Researcher: The target is an L-threonylcarbamoyladenylate synthase from Euryarchaeota, possibly one domain of it, and the binder is a nanobody. Both are numbered sequentially, without antibody numbering.

Target: MKISVSITEAVDLLKHGDVVVYPTETVYGLGCDIYSKNAVKKIYEIKKRPSDKPLSIAVADFDTIEDLAFIPNRDILRILLSRPITVVLKKKRSVPDYITGNSNKIGIRLPQHPIAYDLIKNFGSPITSTSANISGGAPPKSIDQVMLDIPFIDGGVVSGIPSTVVDLIDKKIIRSGIDDDFVMNILKDFMRKI

Starting nanobody: EVQLQASGGGFVQPGGSLRLSCAASGATSSFGHMGWFRQAPGKEREFVSAINVKNGTIHYYADSVKGRFTISRDNSKNTVYLQMNSLRAEDTATYYCAWTRVFDDPDYVDYWGQGTQVTVSS

The two are predicted to dock like this:
Amino acid sequence: MKISVSITEAVDLLKHGDVVVYPTETVYGLGCDIYSKNAVKKIYEIKKRPSDKPLSIAVADFDTIEDLAFIPNRDILRILLSRPITVVLKKKRSVPDYITGNSNKIGIRLPQHPIAYDLIKNFGSPITSTSANISGGAPPKSIDQVMLDIPFIDGGVVSGIPSTVVDLIDKKIIRSGIDDDFVMNILKDFMRKI
Amino acid sequence: EVQLQASGGGFVQPGGSLRLSCAASGATSSFGHMGWFRQAPGKEREFVSAINVKNGTIHYYADSVKGRFTISRDNSKNTVYLQMNSLRAEDTATYYCAWTRVFDDPDYVDYWGQGTQVTVSS
């Protein structure tokens, strides 16, 4: 039975290695502590996602990213993450390999939605950033569209437009989404010699 | 090159209490978890409890010990404690302190301490 929870209750679930559904400014996400292998395994089982397909992670604090990934340009990264954009970076050892499916790359999001921000900030550690749907299904923009029997924080209706995914290592857009023209312009400036 | 020194094991009757401690020294970091795993004879090492080294409010327990065990730490001494109350025969095991990124899988442990024996028997 799907149960509505407060941010405080969701933080407690995360601390116990459980999974929660949370709103972002784009779609509803499915979150757990990235440092619990058992919790991440639940994410893959719930989503019916192949274990070799990577997940992204969400943080509430820009400075946390230096613990997780190599940052080629802090100013560019800060500009991109001020928008609902997922940025792919070269991961550090602190990102477990079961998150990235043996890739040396990690997608990172700094959610703009106040509920997602408060959830991650109050939890105090990174969580998974993946849409709250069975793999291959439509990402949900409201709790009514979340078909998972998972505790959820109700944030109402969100945009439903997925984030743009940009690879800052290879300097290319991997997935077009919200703000992709903005991302294209930032990449042109980043690649320009000065 | 972290060294972990565990202590506090012993013999106790069912319902009793013990407190384990684990002191970390060497090239410790501000990243990861310190925690406890245990191994009963003929069984694999299993997760017991862990605490985040950066944020001590982030702590975890195996289902089998929730409500009976409490993990805590002393930041000034790089020391983690496991208070074990309401001990049962099935808690009998060698307890190992660990320093690890991933707290609930022994294959991800970066550094192990020496085991300390806990025996719960009448």

Where is the site?

Modeller: It spans target helices and loops around Lys15, Asp33 to Asn38, Asp67, Arg93 to Tyr98, Phe123 and Gly124. Every structure and outcome here is computed, not measured.

Researcher: The first trial is R101W, in CDR3. Is predicted binding gained or reduced?

Modeller: Gained. Arg101 hydrogen-bonds to target Arg93's backbone but puts two positive charges close together. Tryptophan keeps contact with target Ser94 and adds Tyr35, probably trading repulsion for aromatic packing. This becomes the current lead.

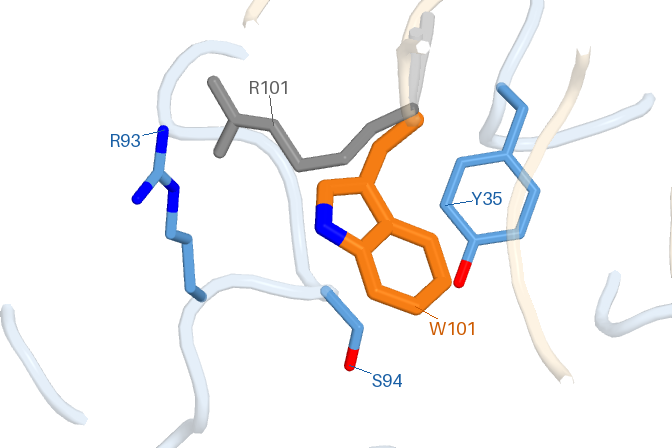
R101W beside target Tyr35, Arg93 and Ser94, with the old side chain gray, the new one orange and target residues blue. Here and below, any dashes link polar atoms that lie close in one sampled model; the text follows the consensus of the predictions, so the two can differ.

Researcher: Will the target be bound less tightly after N52G, T57P and V102A?

Modeller: Yes, less tightly, as modelled. In CDR2, Asn52 only grazes the target, but proline forfeits Thr57's hydrogen bond to target Lys15. In CDR3, Val102 rests against target Pro96 and Tyr98, while alanine reaches only Tyr98. Either loss could matter.

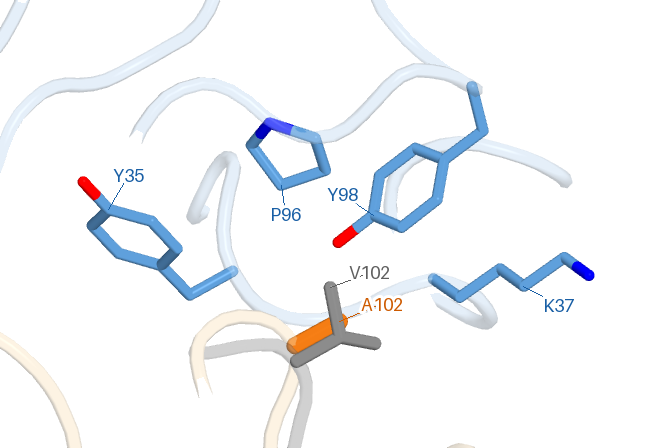
V102A with target Pro96 and Tyr98.

Researcher: What verdict would you give S29F, in CDR1?

Modeller: Neutral; predicted binding is about flat. Neither serine nor phenylalanine makes lasting contact with the target, so the lead stays.

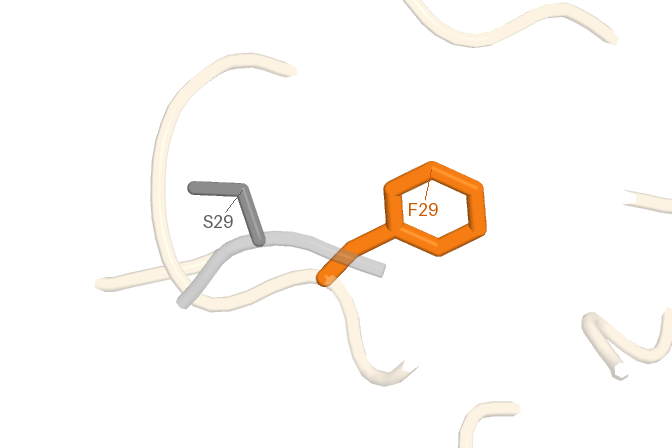
S29F, the old binder overlaid on the new pose, with no target residue close enough to draw.

Researcher: Claim: G56S, in CDR2, gives a better binder than the current lead. Agree?

Modeller: Disagree; it's predicted to be about equal, and isn't kept. Neither residue engages the target, though binder Tyr108 gains a hydrogen bond to target Asp97.

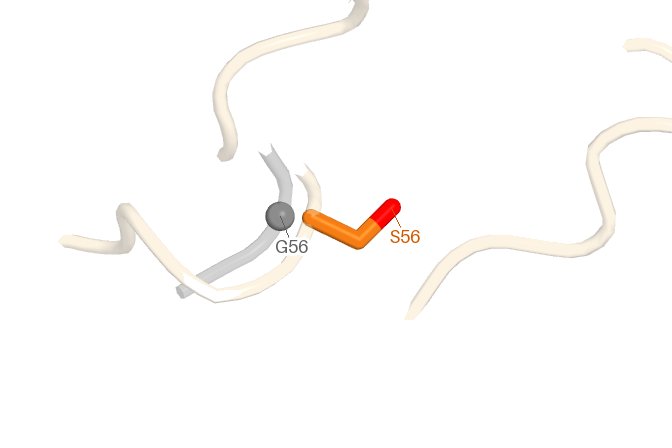
G56S, with no target residue close enough to draw.

Researcher: Do I58A and D104T together impair binding?

Modeller: Yes, severely, in the prediction. Asp104, in CDR3, hydrogen-bonds to target Ser36, Asn38 and the backbone at Lys37 and Asn38. Threonine loses that whole network. In CDR2, Ile58 covers target Phe123 and Gly124, alanine only Phe123, and the pose shifts. I suspect the lost network, though neither substitution is isolated.

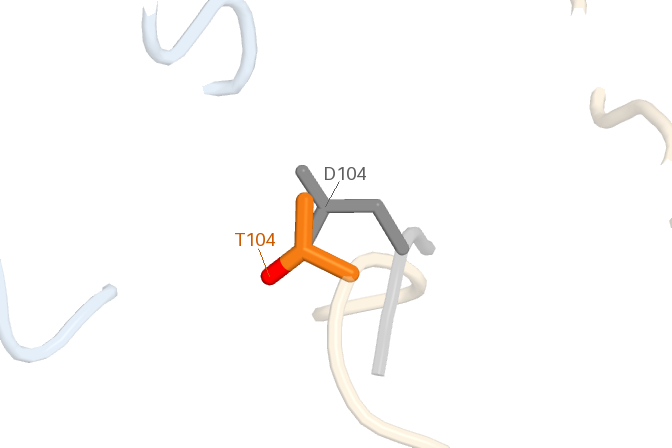
D104T, the old binder overlaid on the new pose, with no target residue close enough to draw.

Researcher: A colleague expects poorer binding with I58N, W101A and D105W. Is that true?

Modeller: Yes, the prediction is far poorer. Ile58 and Trp101 supply packing in the lead, and Asp105, in CDR3, forms a salt bridge with target Lys37. The variant has no reliable placement, so its contacts can't apportion the blame.

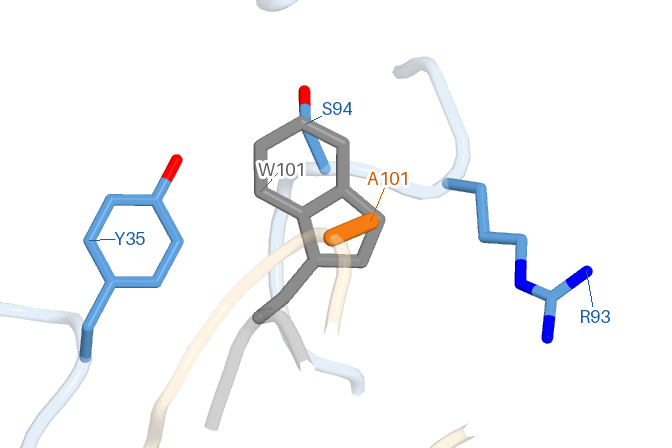
W101A overlaid on the earlier pose, with target Tyr35, Arg93 and Ser94.

Researcher: Is binding gained or reduced with I58N, D104S and Y108R?

Modeller: Reduced, by the prediction. Ser104 touches target Lys37 but lacks aspartate's hydrogen bonds. Tyr108, in CDR3, lies against target Lys37 and Tyr98; arginine instead pairs with Asp97 and bonds to Arg93's backbone, near its like charge. Asn58 bonds to target Phe123's backbone. The pose shifts, breaking the backbone bond between binder Phe103 and target Tyr35, and the new polar contacts apparently don't compensate.

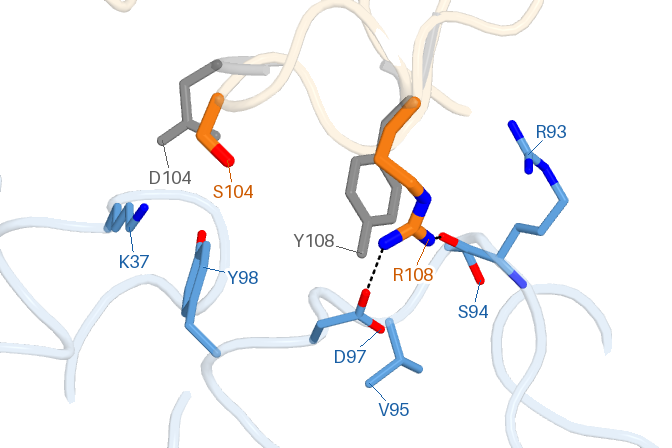
D104S and Y108R, the old binder overlaid on the new pose, with target Lys37, Arg93, Asp97 and Tyr98.

Researcher: Will the target be held less tightly after V102M?

Modeller: Yes, much less tightly, as computed. Methionine keeps target Pro96 but loses Tyr98. The pose shifts, and binder Trp101 and Phe103 lose their packing and backbone bond, respectively, with target Tyr35. Valine's compact, branched shape seems to seat this loop.

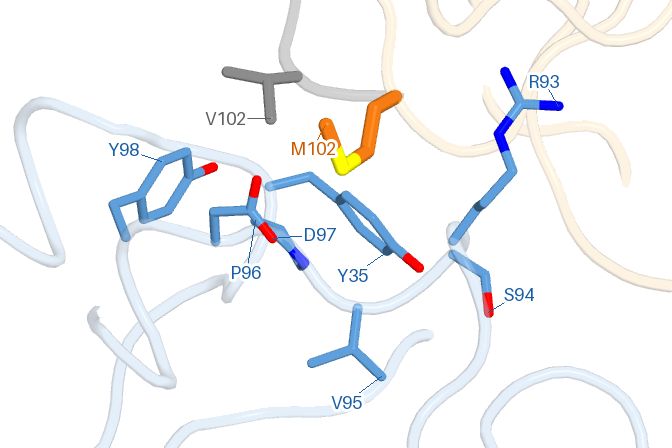
V102M with target Tyr35, Pro96 and Tyr98.

Researcher: What is your verdict on F31V, in CDR1?

Modeller: Neutral; modelled binding hardly moves. Phe31 touches target Asp67 and Ser94, valine only Asp67, so the ring seems dispensable. The lead stays.

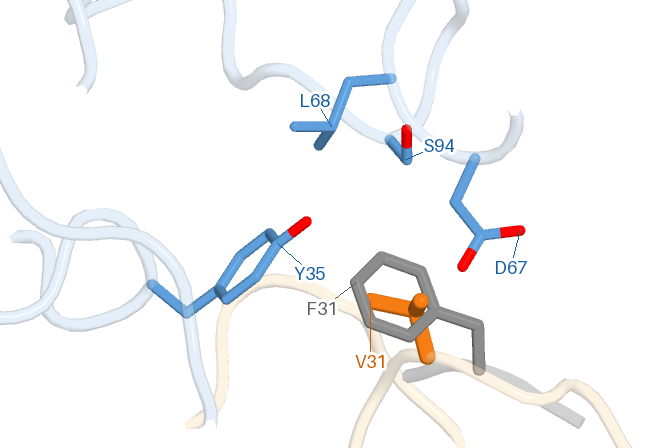
F31V with target Asp67 and Ser94.

Researcher: Claim: I58Q with Y108I beats the current lead. Agree?

Modeller: Disagree; it's predicted to bind worse. Gln58 swaps packing on target Phe123 and Gly124 for a hydrogen bond to Phe123's backbone. Ile108 keeps target Tyr98 but misses Lys37, and binder Asp104 loses a bond to target Asn38. Either substitution could be responsible.

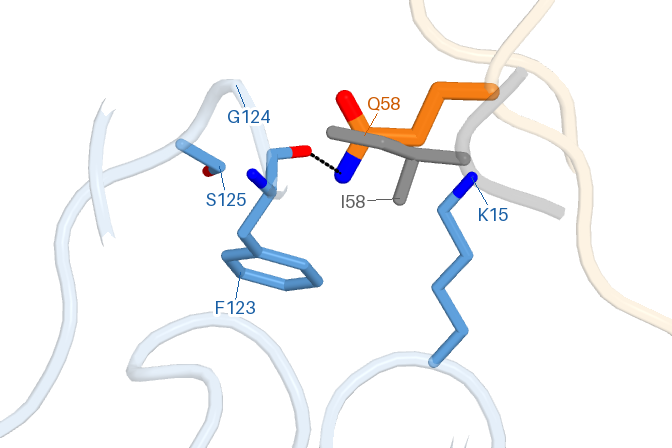
I58Q with target Phe123 and Gly124.

Researcher: Do H33R, N55Q and I58V impair binding?

Modeller: Yes, predicted binding falls sharply. In CDR1, Arg33 keeps histidine's contact with target Tyr35 and adds a salt bridge to target Asp33. In CDR2, Gln55 only brushes the target, as asparagine does, and Val58 keeps target Phe123 but loses Gly124. These contacts don't explain so large a drop.

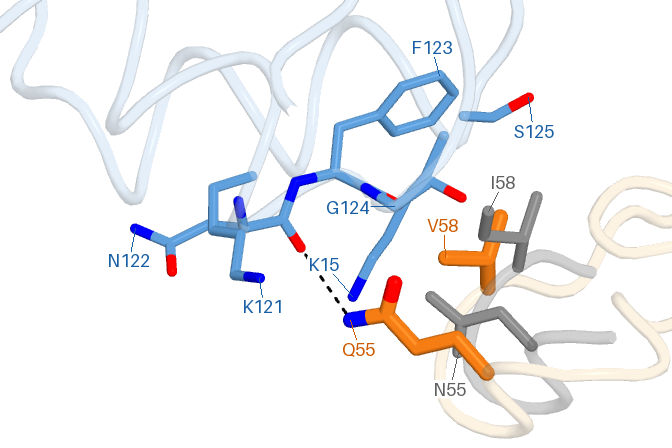
I58V and N55Q with target Phe123 and Gly124.

Researcher: My colleague thinks F31D with V102L binds more poorly. Does it?

Modeller: Yes, far more poorly in the model, and in a different pose. Asp31 replaces packing with a negative charge near target Asp67, which probably repels it. Leu102, like methionine, holds target Pro96 but not Tyr98. Both may contribute.

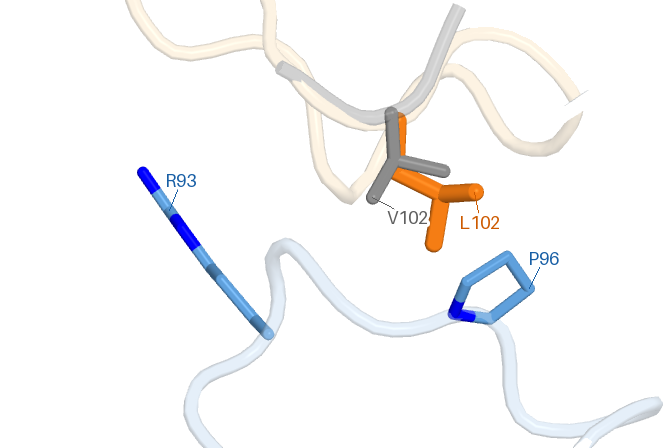
V102L, the old binder overlaid on the new pose, with target Arg93 and Pro96.

Researcher: Is binding gained or reduced with D105F?

Modeller: Greatly reduced, as predicted, with no dependable pose. Phenylalanine cannot replace aspartate's salt bridge to target Lys37. This substitution comes alone, so a small acidic residue appears important here.

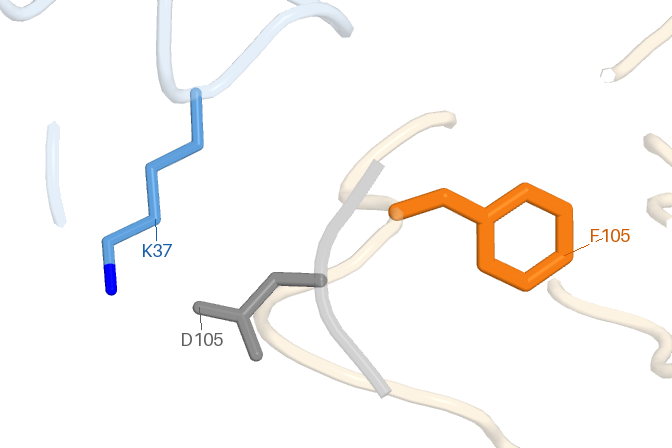
D105F overlaid on the earlier pose, with target Lys37.

Researcher: Will the target be bound less tightly after H33R and W101Y?

Modeller: No, about equally tightly, as modelled. Tyr101 covers target Tyr35 and Ser94 as tryptophan does. Arg33 keeps target Tyr35 and adds a salt bridge to Asp33 and a hydrogen bond to Ser125, yet the pair brings no net gain and isn't kept.

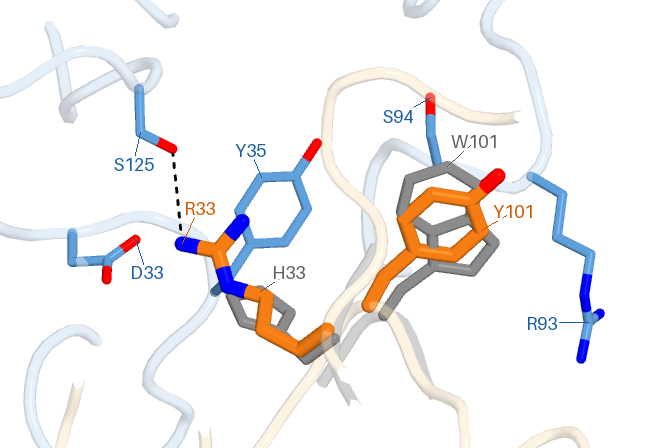
W101Y and H33R with target Asp33, Tyr35, Ser94 and Ser125.

Researcher: What verdict would you give D105N with D110L?

Modeller: Unfavourable; predicted binding drops steeply. Two CDR3 salt bridges vanish, Asp105's to target Lys37 and Asp110's to target Arg93, and neither replacement holds a contact. Asparagine nearly matches aspartate's shape, which suggests charge matters, though the two losses can't be separated.

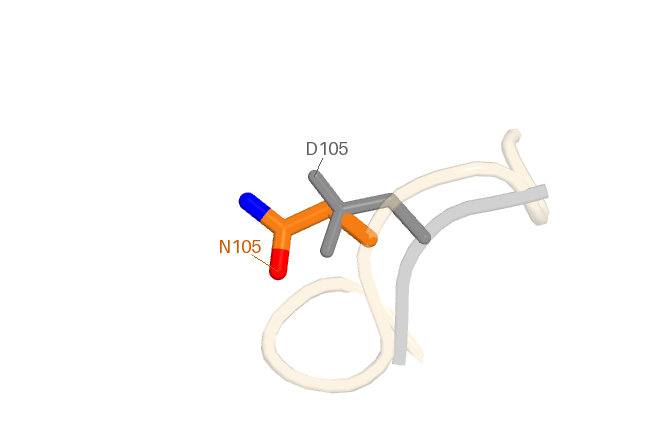
D105N, the old binder overlaid on the new pose, with no target residue close enough to draw.

Researcher: Claim: I58V with W101N beats the current lead. Agree?

Modeller: Agree, it's predicted to bind better, and both carry forward. Val58 loses steady target contact, and Asn101 keeps target Tyr35 but not Ser94. Meanwhile binder Thr57 settles against target Lys15, and framework Tyr60 moves from target Lys15 and Asp33 to His16 and Gly17. That reseating may help, but the contacts don't clearly explain the gain.

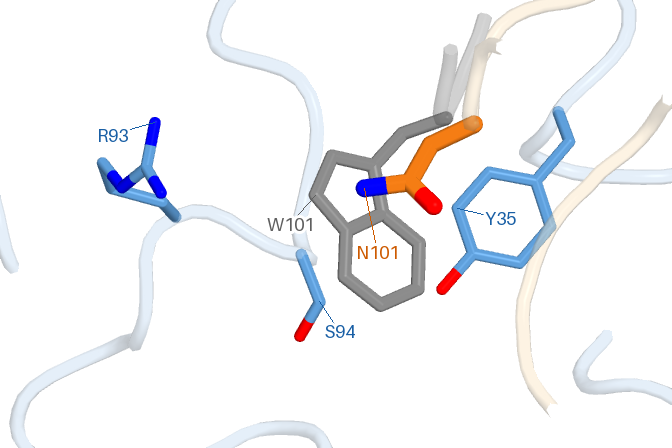
W101N with target Tyr35, Arg93 and Ser94.

Researcher: Do N101A and D105Q impair binding?

Modeller: Yes, the predicted loss is large, and no trustworthy pose emerges. They remove Asn101, which touches target Tyr35, and the charge that pairs with target Lys37. That fits the other replacements of Asp105, though alanine may contribute.

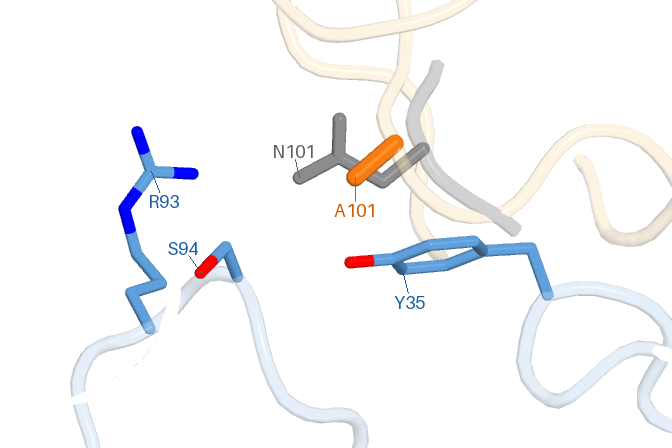
N101A with target Tyr35, Arg93 and Ser94.

Researcher: My colleague expects poorer binding with S29F, N101W and F103Y. Is that so?

Modeller: No, predicted binding is stronger, and all three are kept. Trp101 extends asparagine's contact with target Tyr35 to Arg93 and Ser94. Tyr103, in CDR3, preserves phenylalanine's backbone bond to target Tyr35 and its packing on Tyr35 and Ser36. Phe29, like serine, stays off the target. The broader packing plausibly helps, but no substitution is isolated, and the gain comes despite Asp105 losing its salt bridge while still touching target Lys37.

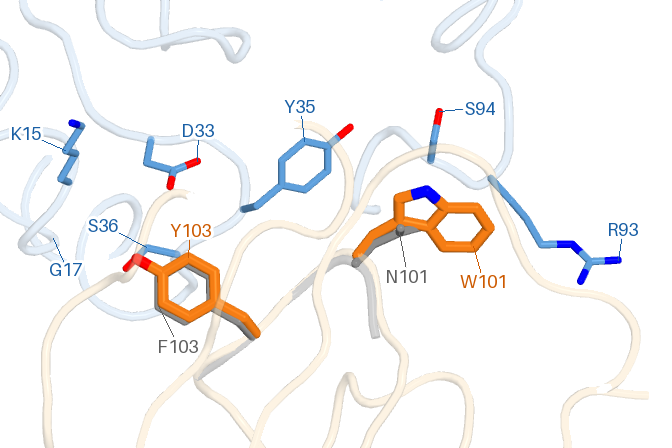
F103Y and N101W with target Tyr35, Ser36, Arg93 and Ser94.

Researcher: Which design is best overall?

Modeller: That one, carrying S29F, I58V, R101W and F103Y. It has a confident modelled interface and is predicted to bind far better than the start.

Final nanobody: EVQLQASGGGFVQPGGSLRLSCAASGATFSFGHMGWFRQAPGKEREFVSAINVKNGTVHYYADSVKGRFTISRDNSKNTVYLQMNSLRAEDTATYYCAWTWVYDDPDYVDYWGQGTQVTVSS

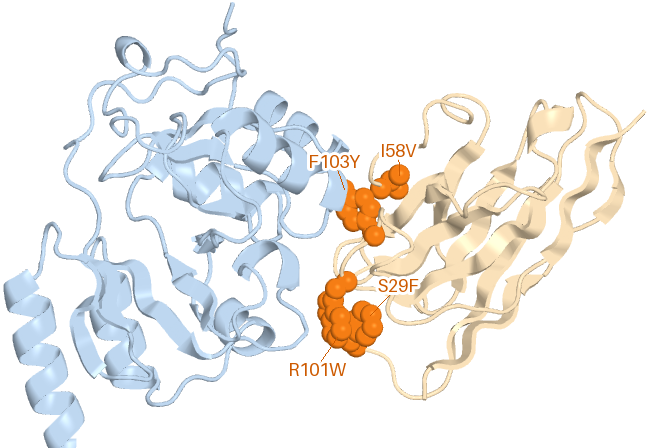
The final complex, target pale blue and binder pale orange, with side chains that differ from the start as orange spheres.

Researcher: So what does this target want from a binder?

Modeller: The predictions favour an interface carried by CDR3. Binder position 101 suits an uncharged residue against target Tyr35, with tryptophan preferred to arginine. Position 102 favours valine across target Pro96 and Tyr98, and 103 accepts phenylalanine or tyrosine, its backbone bonded to Tyr35. Aspartates at 104 and 105 suit the target's Ser36 to Asn38 stretch, and Tyr108 spans target Lys37 and Tyr98, though the evidence for 104 and 108 comes from combined substitutions. Binder Thr57 and Tyr60 add contacts around target Lys15 to Gly17, while positions 29 and 56 seem to matter little.

The predictions argue against replacing Asp105, lengthening the side chain at 102 and, more tentatively, placing like charges beside target Arg93 or Asp67.